The binder covered a patch of the PTS EIIA type-1 domain-containing protein from Bacillaceae where strands and loops expose hydrophobic side chains among polar and charged ones. Binder strands lay across this patch, with loops and a short helix at its edges. All structures and outcomes here were computed, and though plausible, none has been checked by experiment.

Target sequence: MNQRNHLSVLSPFSGRVRNLAEAPKTKFARKMLGEGIGVEPTEGRATSPVNGEVVQVFPTKHAVTIATDSNVELMIQVGMESNELEGKGFQVHVKEKDQVKKGDPLITFDVDLLKNNLTSILSPVVVVNPNKIKEIHYTDVTNAKHNQTILYDVELAADGDSME

Starting binder sequence: RTYKAGDKLELFVRVRTKDDSRLERATSEYDGSETITITVDDLEITLDLDDADGDGAVVVELDDGSIAFVQIFNASQIAAAQ

Structure prediction before any mutation:
């Protein structure tokens, strides 16, 4: 396997895998932010899908972005419209500049609180710099286990496209 | 939980060009208008707050064809970081 041109993205969540188009009227449903898939979590944990550096933590504690050493940036967001909870029900376990490995805890959260307060618990796992992607292959698995199920594999675009 | 004049807003801005994607931060002191103008590096970005989605994000197409994805945090959301 060409390990420098390939990235496997593990599920941060255990739960049902769903296409993000099923969450209409969000930036995720129309691929406006990037490429990815969602999971409806059954357990209140999100673990790192990749090895990398934490480059962004939302003040509302429900989303983080991780950059790999190949400069692929992945955003993991718990639920939809979760900024409205103002951090309630979330605990973030990382800070910006932290190095993480696959399976490291990122966010823990109260699943029942989210179900009672959000319109959707569908939780996106998206590459937010899709110009890095040559090809993406989504899982056909319908139920993911955190840190075990590969949600998608990314074949990276070649760096020979530098234009100066 | 909308925006009030005098609020300090924090904005996480992702600027995506054909070849690059950058994550930047900005702040704004909201004056009550329907739009906000921020500067990120040398880019001036004007946001229409009526375009914000349910996550508080606005997508703006810039004059050079690049796209800014702007996540907006209001005062209560910023306080949650405390």
């Amino acid at each position: 396997m060409n390990q420098r041109n390939h990235l496997s993205v593990l599920s941060p969540f255990s739960g049902r895998v769903r296409n993000l188009a099923e969450a209409p009227k969000t930036k995720f449903a129309r691929k406006m932010l990037g490429e990815g898939i969602g999971v409806e979590p059954t357990e209140g944990r999100a673990t790192s899908p990749v090895n990398g550096e934490v480059v962004q933590v939302f003040p509302t504690k429900h989303a983080v972005t991780i950059a790999t050493d190949s400069n692929v940036e992945l955003m993991i967001q718990v639920g939809m419209e979760s900024n409205e909870l103002e951090g309630k029900g979330f605990q973030v376990h990382v800070k910006e500049k932290d190095q993480v490995k696959k399976g490291d805890p990122l966010i823990t959260f109260d699943v029942d609180l989210l179900k009672n307060n959000l319109t959707s618990i569908l939780s996106p796992v998206v590459v937010v710099n899709p110009n890095k992607i040559k090809e993406i292959h989504y899982t056909d698995v319908t139920n993911a286990k955190h840190n075990q199920t590969i949600l998608y594999d990314v074949e990276l675009a070649a760096d020979g496209d530098s234009m100066e | 939980r909308t925006y009030k004049a005098g609020d300090k807003l924090e904005l996480f801005v992702r600027v995506r060009t054909k070849d690059d994607s950058r994550l930047e931060r900005a702040t704004s002191e909201y004056d009550g208008s329907e739009t906000i103008t921020i500067t990120v590096d040398d880019l001036e970005i004007t946001l229409d707050l009526d375009d914000a989605d349910g996550d508080g994000a606005v997508v703006v197409e810039l004059d050079d064809g690049s796209i800014a994805f702007v996540q907006i945090f209001n005062a209560s959301q910023i306080a949650a970081a405390q």

Each step edited the parent, meaning the best binder so far. The first edit was Gln77Arg, in the binder's helix, where glutamine had rested on target Thr60 and hydrogen-bonded to the backbone of target Asn83. It was predicted to be neutral. Arginine formed a salt bridge with target Glu86 instead, while other binder residues picked up Thr60 and Asn83. The trade appeared even, and the parent stayed.

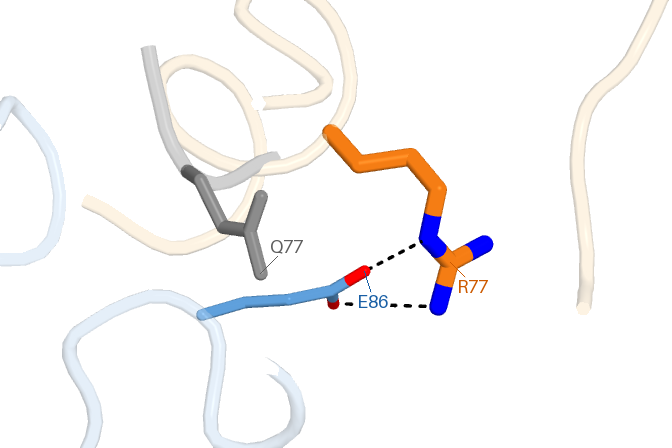
Gln77Arg beside target Glu86, with the old binder laid onto the new pose (old side chain gray, new one orange, target residues blue). The close-ups each come from a single predicted structure, whose polar contacts are dashed; only those that persist from model to model count as bonds in the text.

Next came Arg16Leu, on the binder's first strand. Arginine had hydrogen-bonded to the backbone of target Met32 and leaned on target Pro130. Predicted binding hardly moved, so the edit was not kept. Leucine settled against target Asn129, and that packing may have offset the lost polar contact.

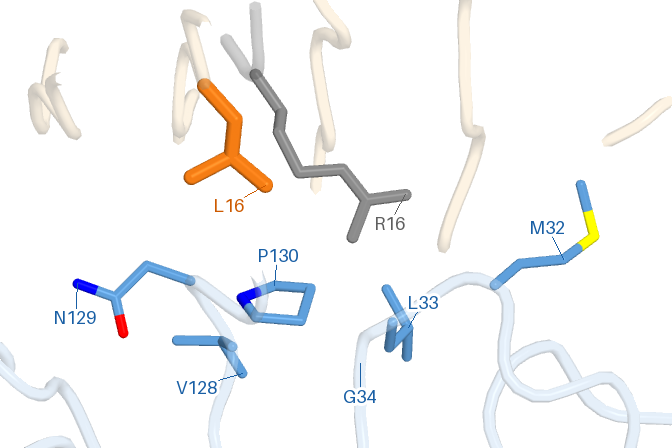
Arg16Leu with target Met32, Val128, Asn129 and Pro130.

Arg14Tyr, on the same strand, replaced an arginine that paired with target Glu73 and lay against target Val128. The variant was predicted to bind far worse. Tyrosine still covered Val128 and found hydrogen bonds to target Gln56 and Thr65, but the salt bridge was gone. Uncharged hydrogen bonds were probably a poor substitute for a positive charge beside Glu73.

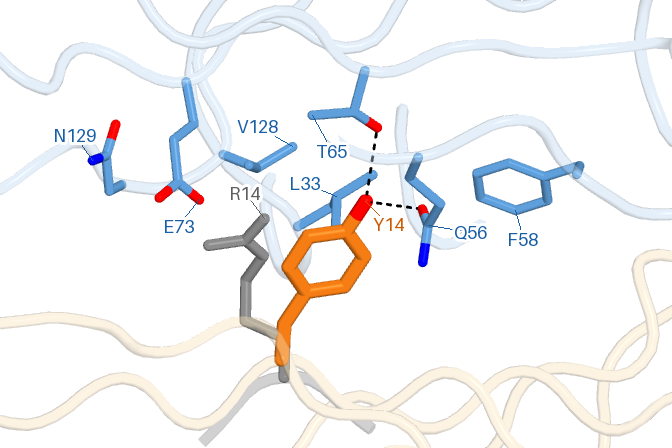
Arg14Tyr among target Gln56, Thr65, Glu73 and Val128.

The fourth step, Ser76His, changed a helix residue that only grazed target Glu86. It was predicted to be strongly deleterious. The variant could not be placed reliably on the target, so no contacts explained the loss. A bulky ring may simply not have fitted where the small serine sat.

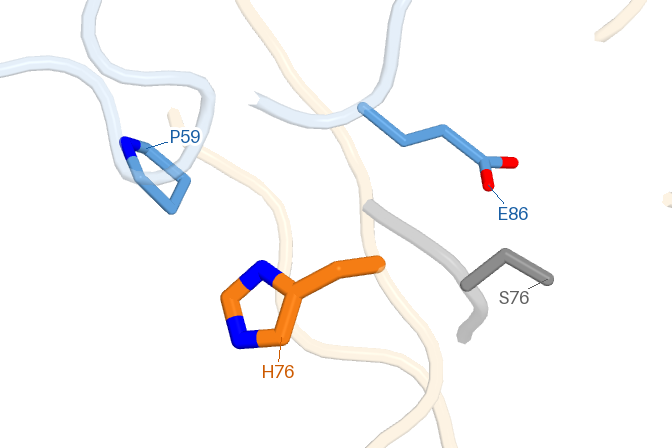
Ser76His near target Pro59 and Glu86, with the variant laid onto the parent's pose.

Arg14Ile and Phe73Ile were then made together. Binder Arg14 had held target Glu73 and Val128, while binder Phe73, on the sixth strand, had lain over target Phe58 and Pro59. The pair was predicted to diminish binding sharply, and the binding mode became uncertain. Losing the salt bridge could have been enough, so the cost of removing the aromatic ring remained unknown.

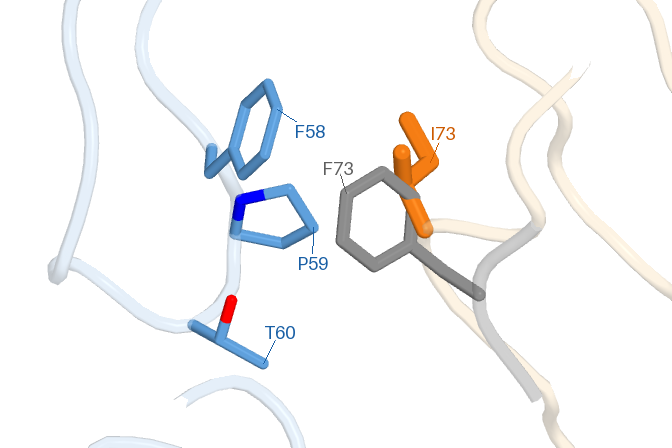
Phe73Ile by target Phe58, Pro59 and Thr60, with the variant laid onto the parent's pose.

The sixth step combined Phe12Met and Asp55Glu. Phe12, on the first strand, had touched target Gln56, Phe58 and Pro59. Asp55, in a binder loop, had made a salt bridge with target Lys27 and hydrogen bonds involving target Glu81 and Asn83. This variant was predicted to bind worse. Methionine kept the ring's partners, and glutamate kept the hydrogen bonds and reached target Thr26 and Gln77, but it no longer paired with Lys27. The longer side chain may have misplaced the charge, although neither edit was tested alone.

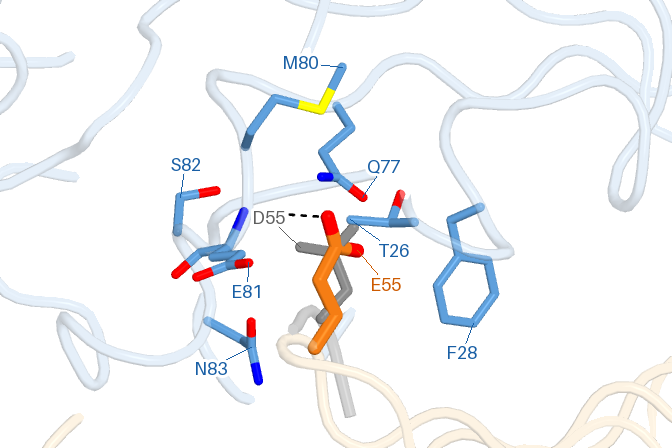
Asp55Glu with target Thr26, Gln77, Glu81 and Asn83.

Asp19Gln altered a loop residue whose backbone hydrogen-bonded to target Asn131. The edit was predicted to be neutral and was left behind. Glutamine preserved the bond, as could be expected of a contact made through the main chain.

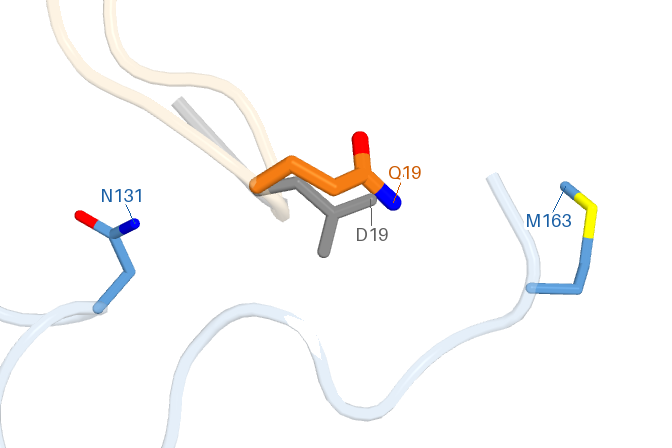
Asp19Gln near target Asn131 and Met163.

Arg1Tyr and Arg25Asn followed. Arg1, at the binder's tip, had only brushed target Glu84 and Glu86, whereas Arg25, on the second strand, had formed a salt bridge with target Glu96. Together the edits were predicted to be deleterious. The backbone of Tyr1 gained a hydrogen bond to Glu84, but Asn25 made no lasting contact, and binder Asp53 let go of target Lys27. The missing salt bridge was a plausible cause, though it was not isolated.

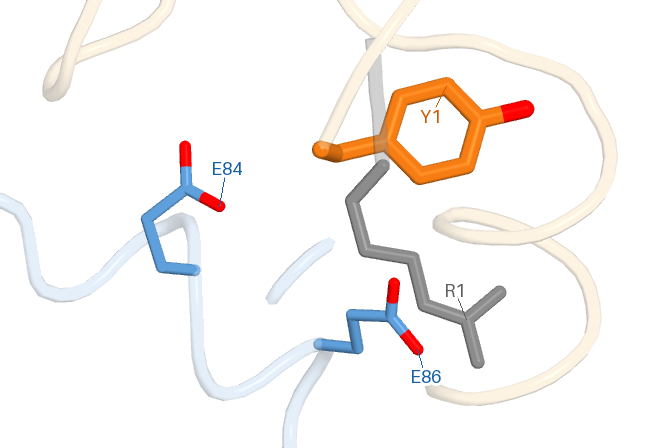
Arg1Tyr beside target Glu84 and Glu86.

The ninth step, Asp55Asn, removed the charge from the loop residue that engaged target Lys27, Glu81 and Asn83. It was predicted to diminish binding. Asparagine held on only to Glu81, and although binder Asp51 took over the pairing with Lys27, binder Phe12 slipped off target Phe58. Taken with the glutamate variant, this suggested that the site favored both the charge and the short reach of aspartate.

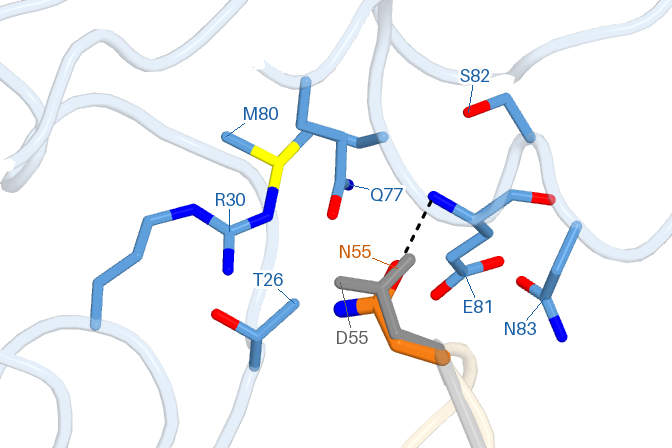
Asp55Asn with target Thr26, Gln77, Glu81 and Asn83.

Arg16Asp and Asp19Met jointly changed the residues that touched target Met32, Pro130 and Asn131. The resulting design was predicted to bind worse. Asp16 scarcely reached target Val128 and Pro130, and Met19 lost steady contact altogether. Each position had tolerated another substitution, but here both sites loosened with little in return, which may explain the decline.

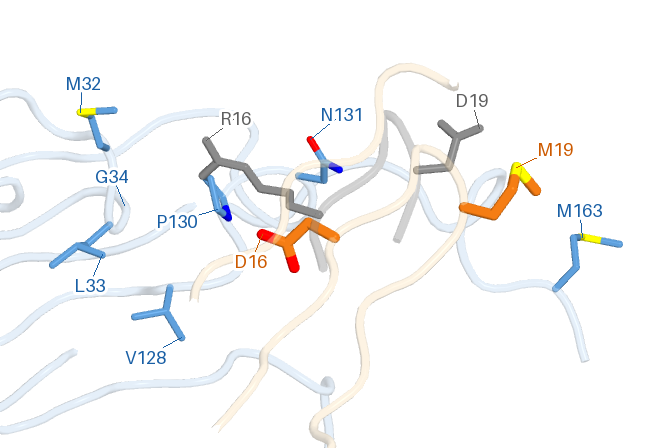
Arg16Asp and Asp19Met near target Met32, Val128, Pro130 and Asn131.

The eleventh step paired Arg1Val with Phe69Ile. Arg1 had skimmed target Glu84 and Glu86, and Phe69, on the sixth strand, had rested against target Leu33. These edits were predicted to boost binding, and the variant became the parent. Valine packed against Glu84, isoleucine maintained the contact with Leu33, and binder Asp55 now also touched target Thr26. The compact, branched side chains may have seated more snugly, but the credit could not be divided between them.

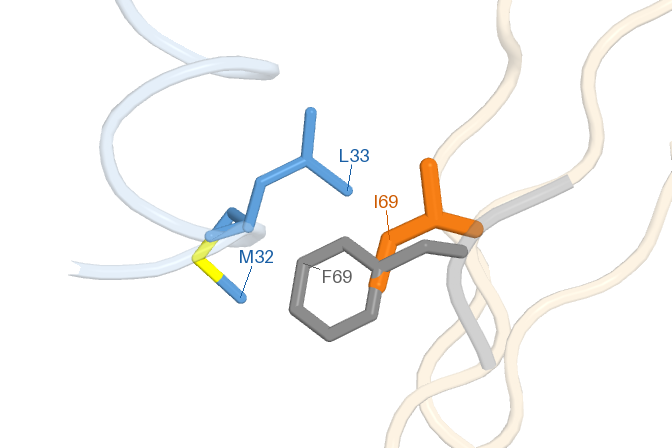
Phe69Ile beside target Met32 and Leu33.

On this parent, Phe12His replaced the ring that lay against target Gln56, Phe58 and Pro59. The edit was predicted to be beneficial and was carried forward. Histidine gave up that packing for a hydrogen bond to Gln56. Elsewhere, binder Arg25 bonded to the backbone of target Val55, and binder Ala81 made a main-chain bond with Pro59. A polar ring apparently suited the amide of Gln56, offering a hydrogen bond that neither phenylalanine nor methionine had made.

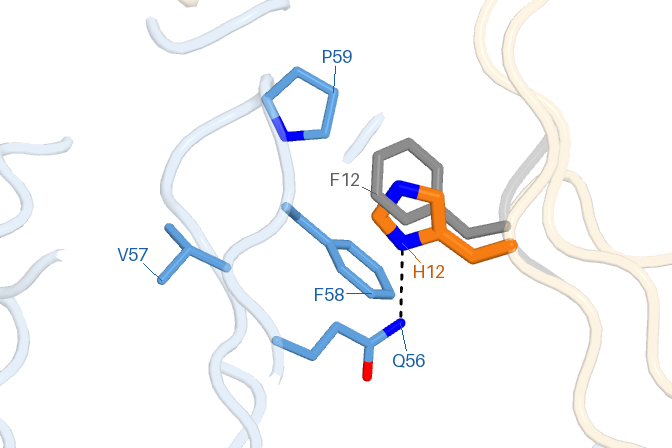
Phe12His with target Gln56, Val57, Phe58 and Pro59.

Arg14Ser and Arg25Pro then removed the arginine facing target Glu73 and Val128 and the one facing target Val55 and Glu96. They were predicted to be severely deleterious. Neither replacement stayed in touch with the target, and binder His12 lost its bond to Gln56. The broken salt bridges were a likely cause, and proline, which lacks a backbone NH, may also have disturbed the strand.

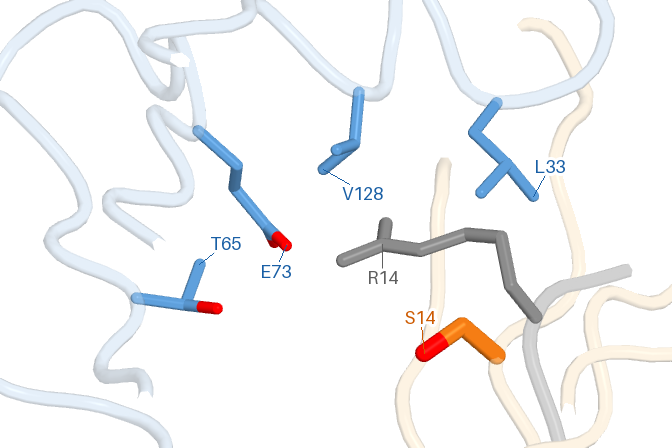
Arg14Ser near target Leu33, Thr65, Glu73 and Val128.

Val59Ala trimmed a residue on the fifth strand that touched target Met32. It was predicted to leave binding about the same, and valine was retained. Alanine still reached the methionine, so the extra bulk seemed to contribute little.

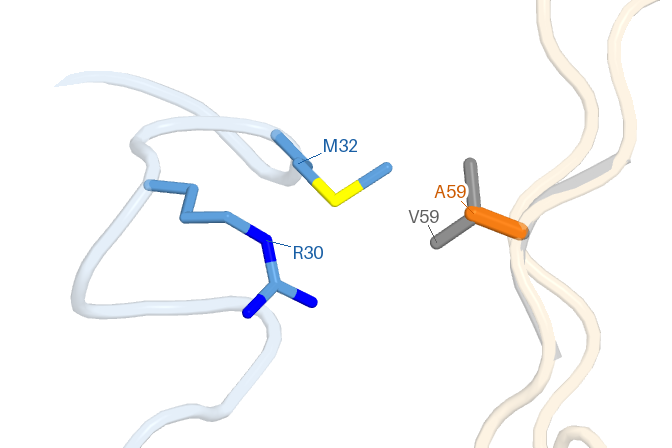
Val59Ala beside target Arg30 and Met32.

The fifteenth step brought together Val1Leu and Arg25Tyr. Val1 had rested on target Glu84, and Arg25 had bound target Glu96 and the backbone of target Val55. The pair was predicted to diminish binding. Leucine made only glancing contact with Glu84, while tyrosine hydrogen-bonded to Glu96 and no longer reached Val55. As at position 14, a hydroxyl may have been a weak stand-in for a charge, though the leucine could have shared the blame.

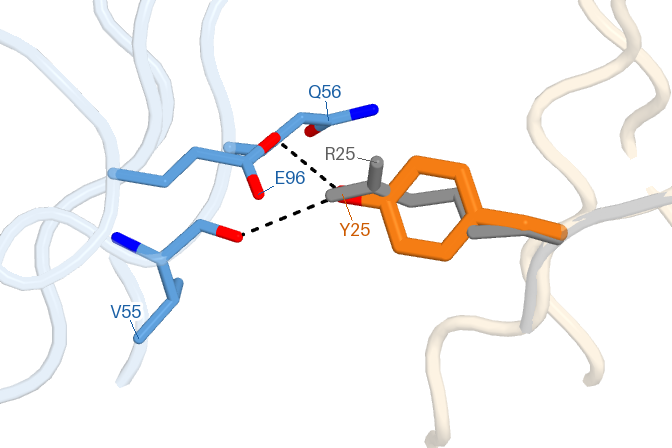
Arg25Tyr with target Val55, Gln56 and Glu96.

Arg14Tyr was tried again, now with Leu23Phe on the second strand. Arg14 had engaged target Glu73 and Val128, and Leu23 had touched target Gln56. This combination was predicted to bind much worse. Tyrosine hydrogen-bonded to Glu73 this time, and phenylalanine spread over target Val55, Gln56 and Thr65, but binder Asp19 and Ser21 lost their hold around target Val128 to Asn131. Since Arg14Tyr alone had been so costly, the absent charge was again the likeliest reason.

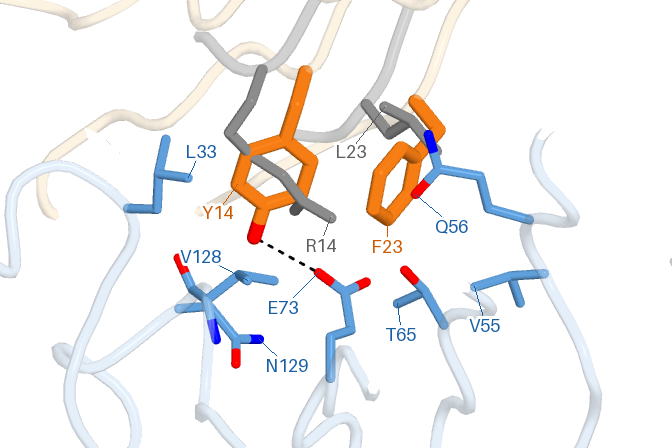
Arg14Tyr and Leu23Phe among target Val55, Gln56, Thr65, Glu73 and Val128.

The best design overall was the one from the twelfth step, carrying Arg1Val, Phe12His and Phe69Ile. It was predicted to bind far better than the starting binder, with a confidently modelled interface.

Final binder sequence: VTYKAGDKLELHVRVRTKDDSRLERATSEYDGSETITITVDDLEITLDLDDADGDGAVVVELDDGSIAIVQIFNASQIAAAQ

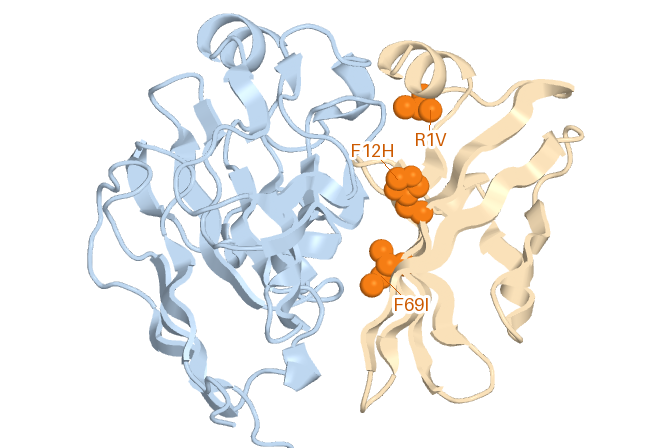
The final complex, with the target pale blue, the binder pale orange and the side chains that differ from the start as orange spheres.

Above all, the predictions favored arginine at binder position 14, paired with target Glu73, as every variant without it fared far worse. They also favored a short acid at position 55, near target Lys27 and Glu81, and a polar ring at position 12 to bond with target Gln56. Arginine at position 25, facing target Glu96, seemed to matter too, although it was only ever changed alongside another residue.

Around these polar anchors, the favored design kept hydrophobic cover, with Ile69 on target Met32 and Leu33, Phe73 on target Phe58 and Pro59, and a compact Val1 against target Glu84. Binder positions 16, 19, 59 and 77 each tolerated a substitution without gain. The predictions argued against a bulky ring at position 76, against loosening positions 16 and 19 together, and against trading the parent's salt bridges to the target's glutamates for uncharged hydrogen bonds.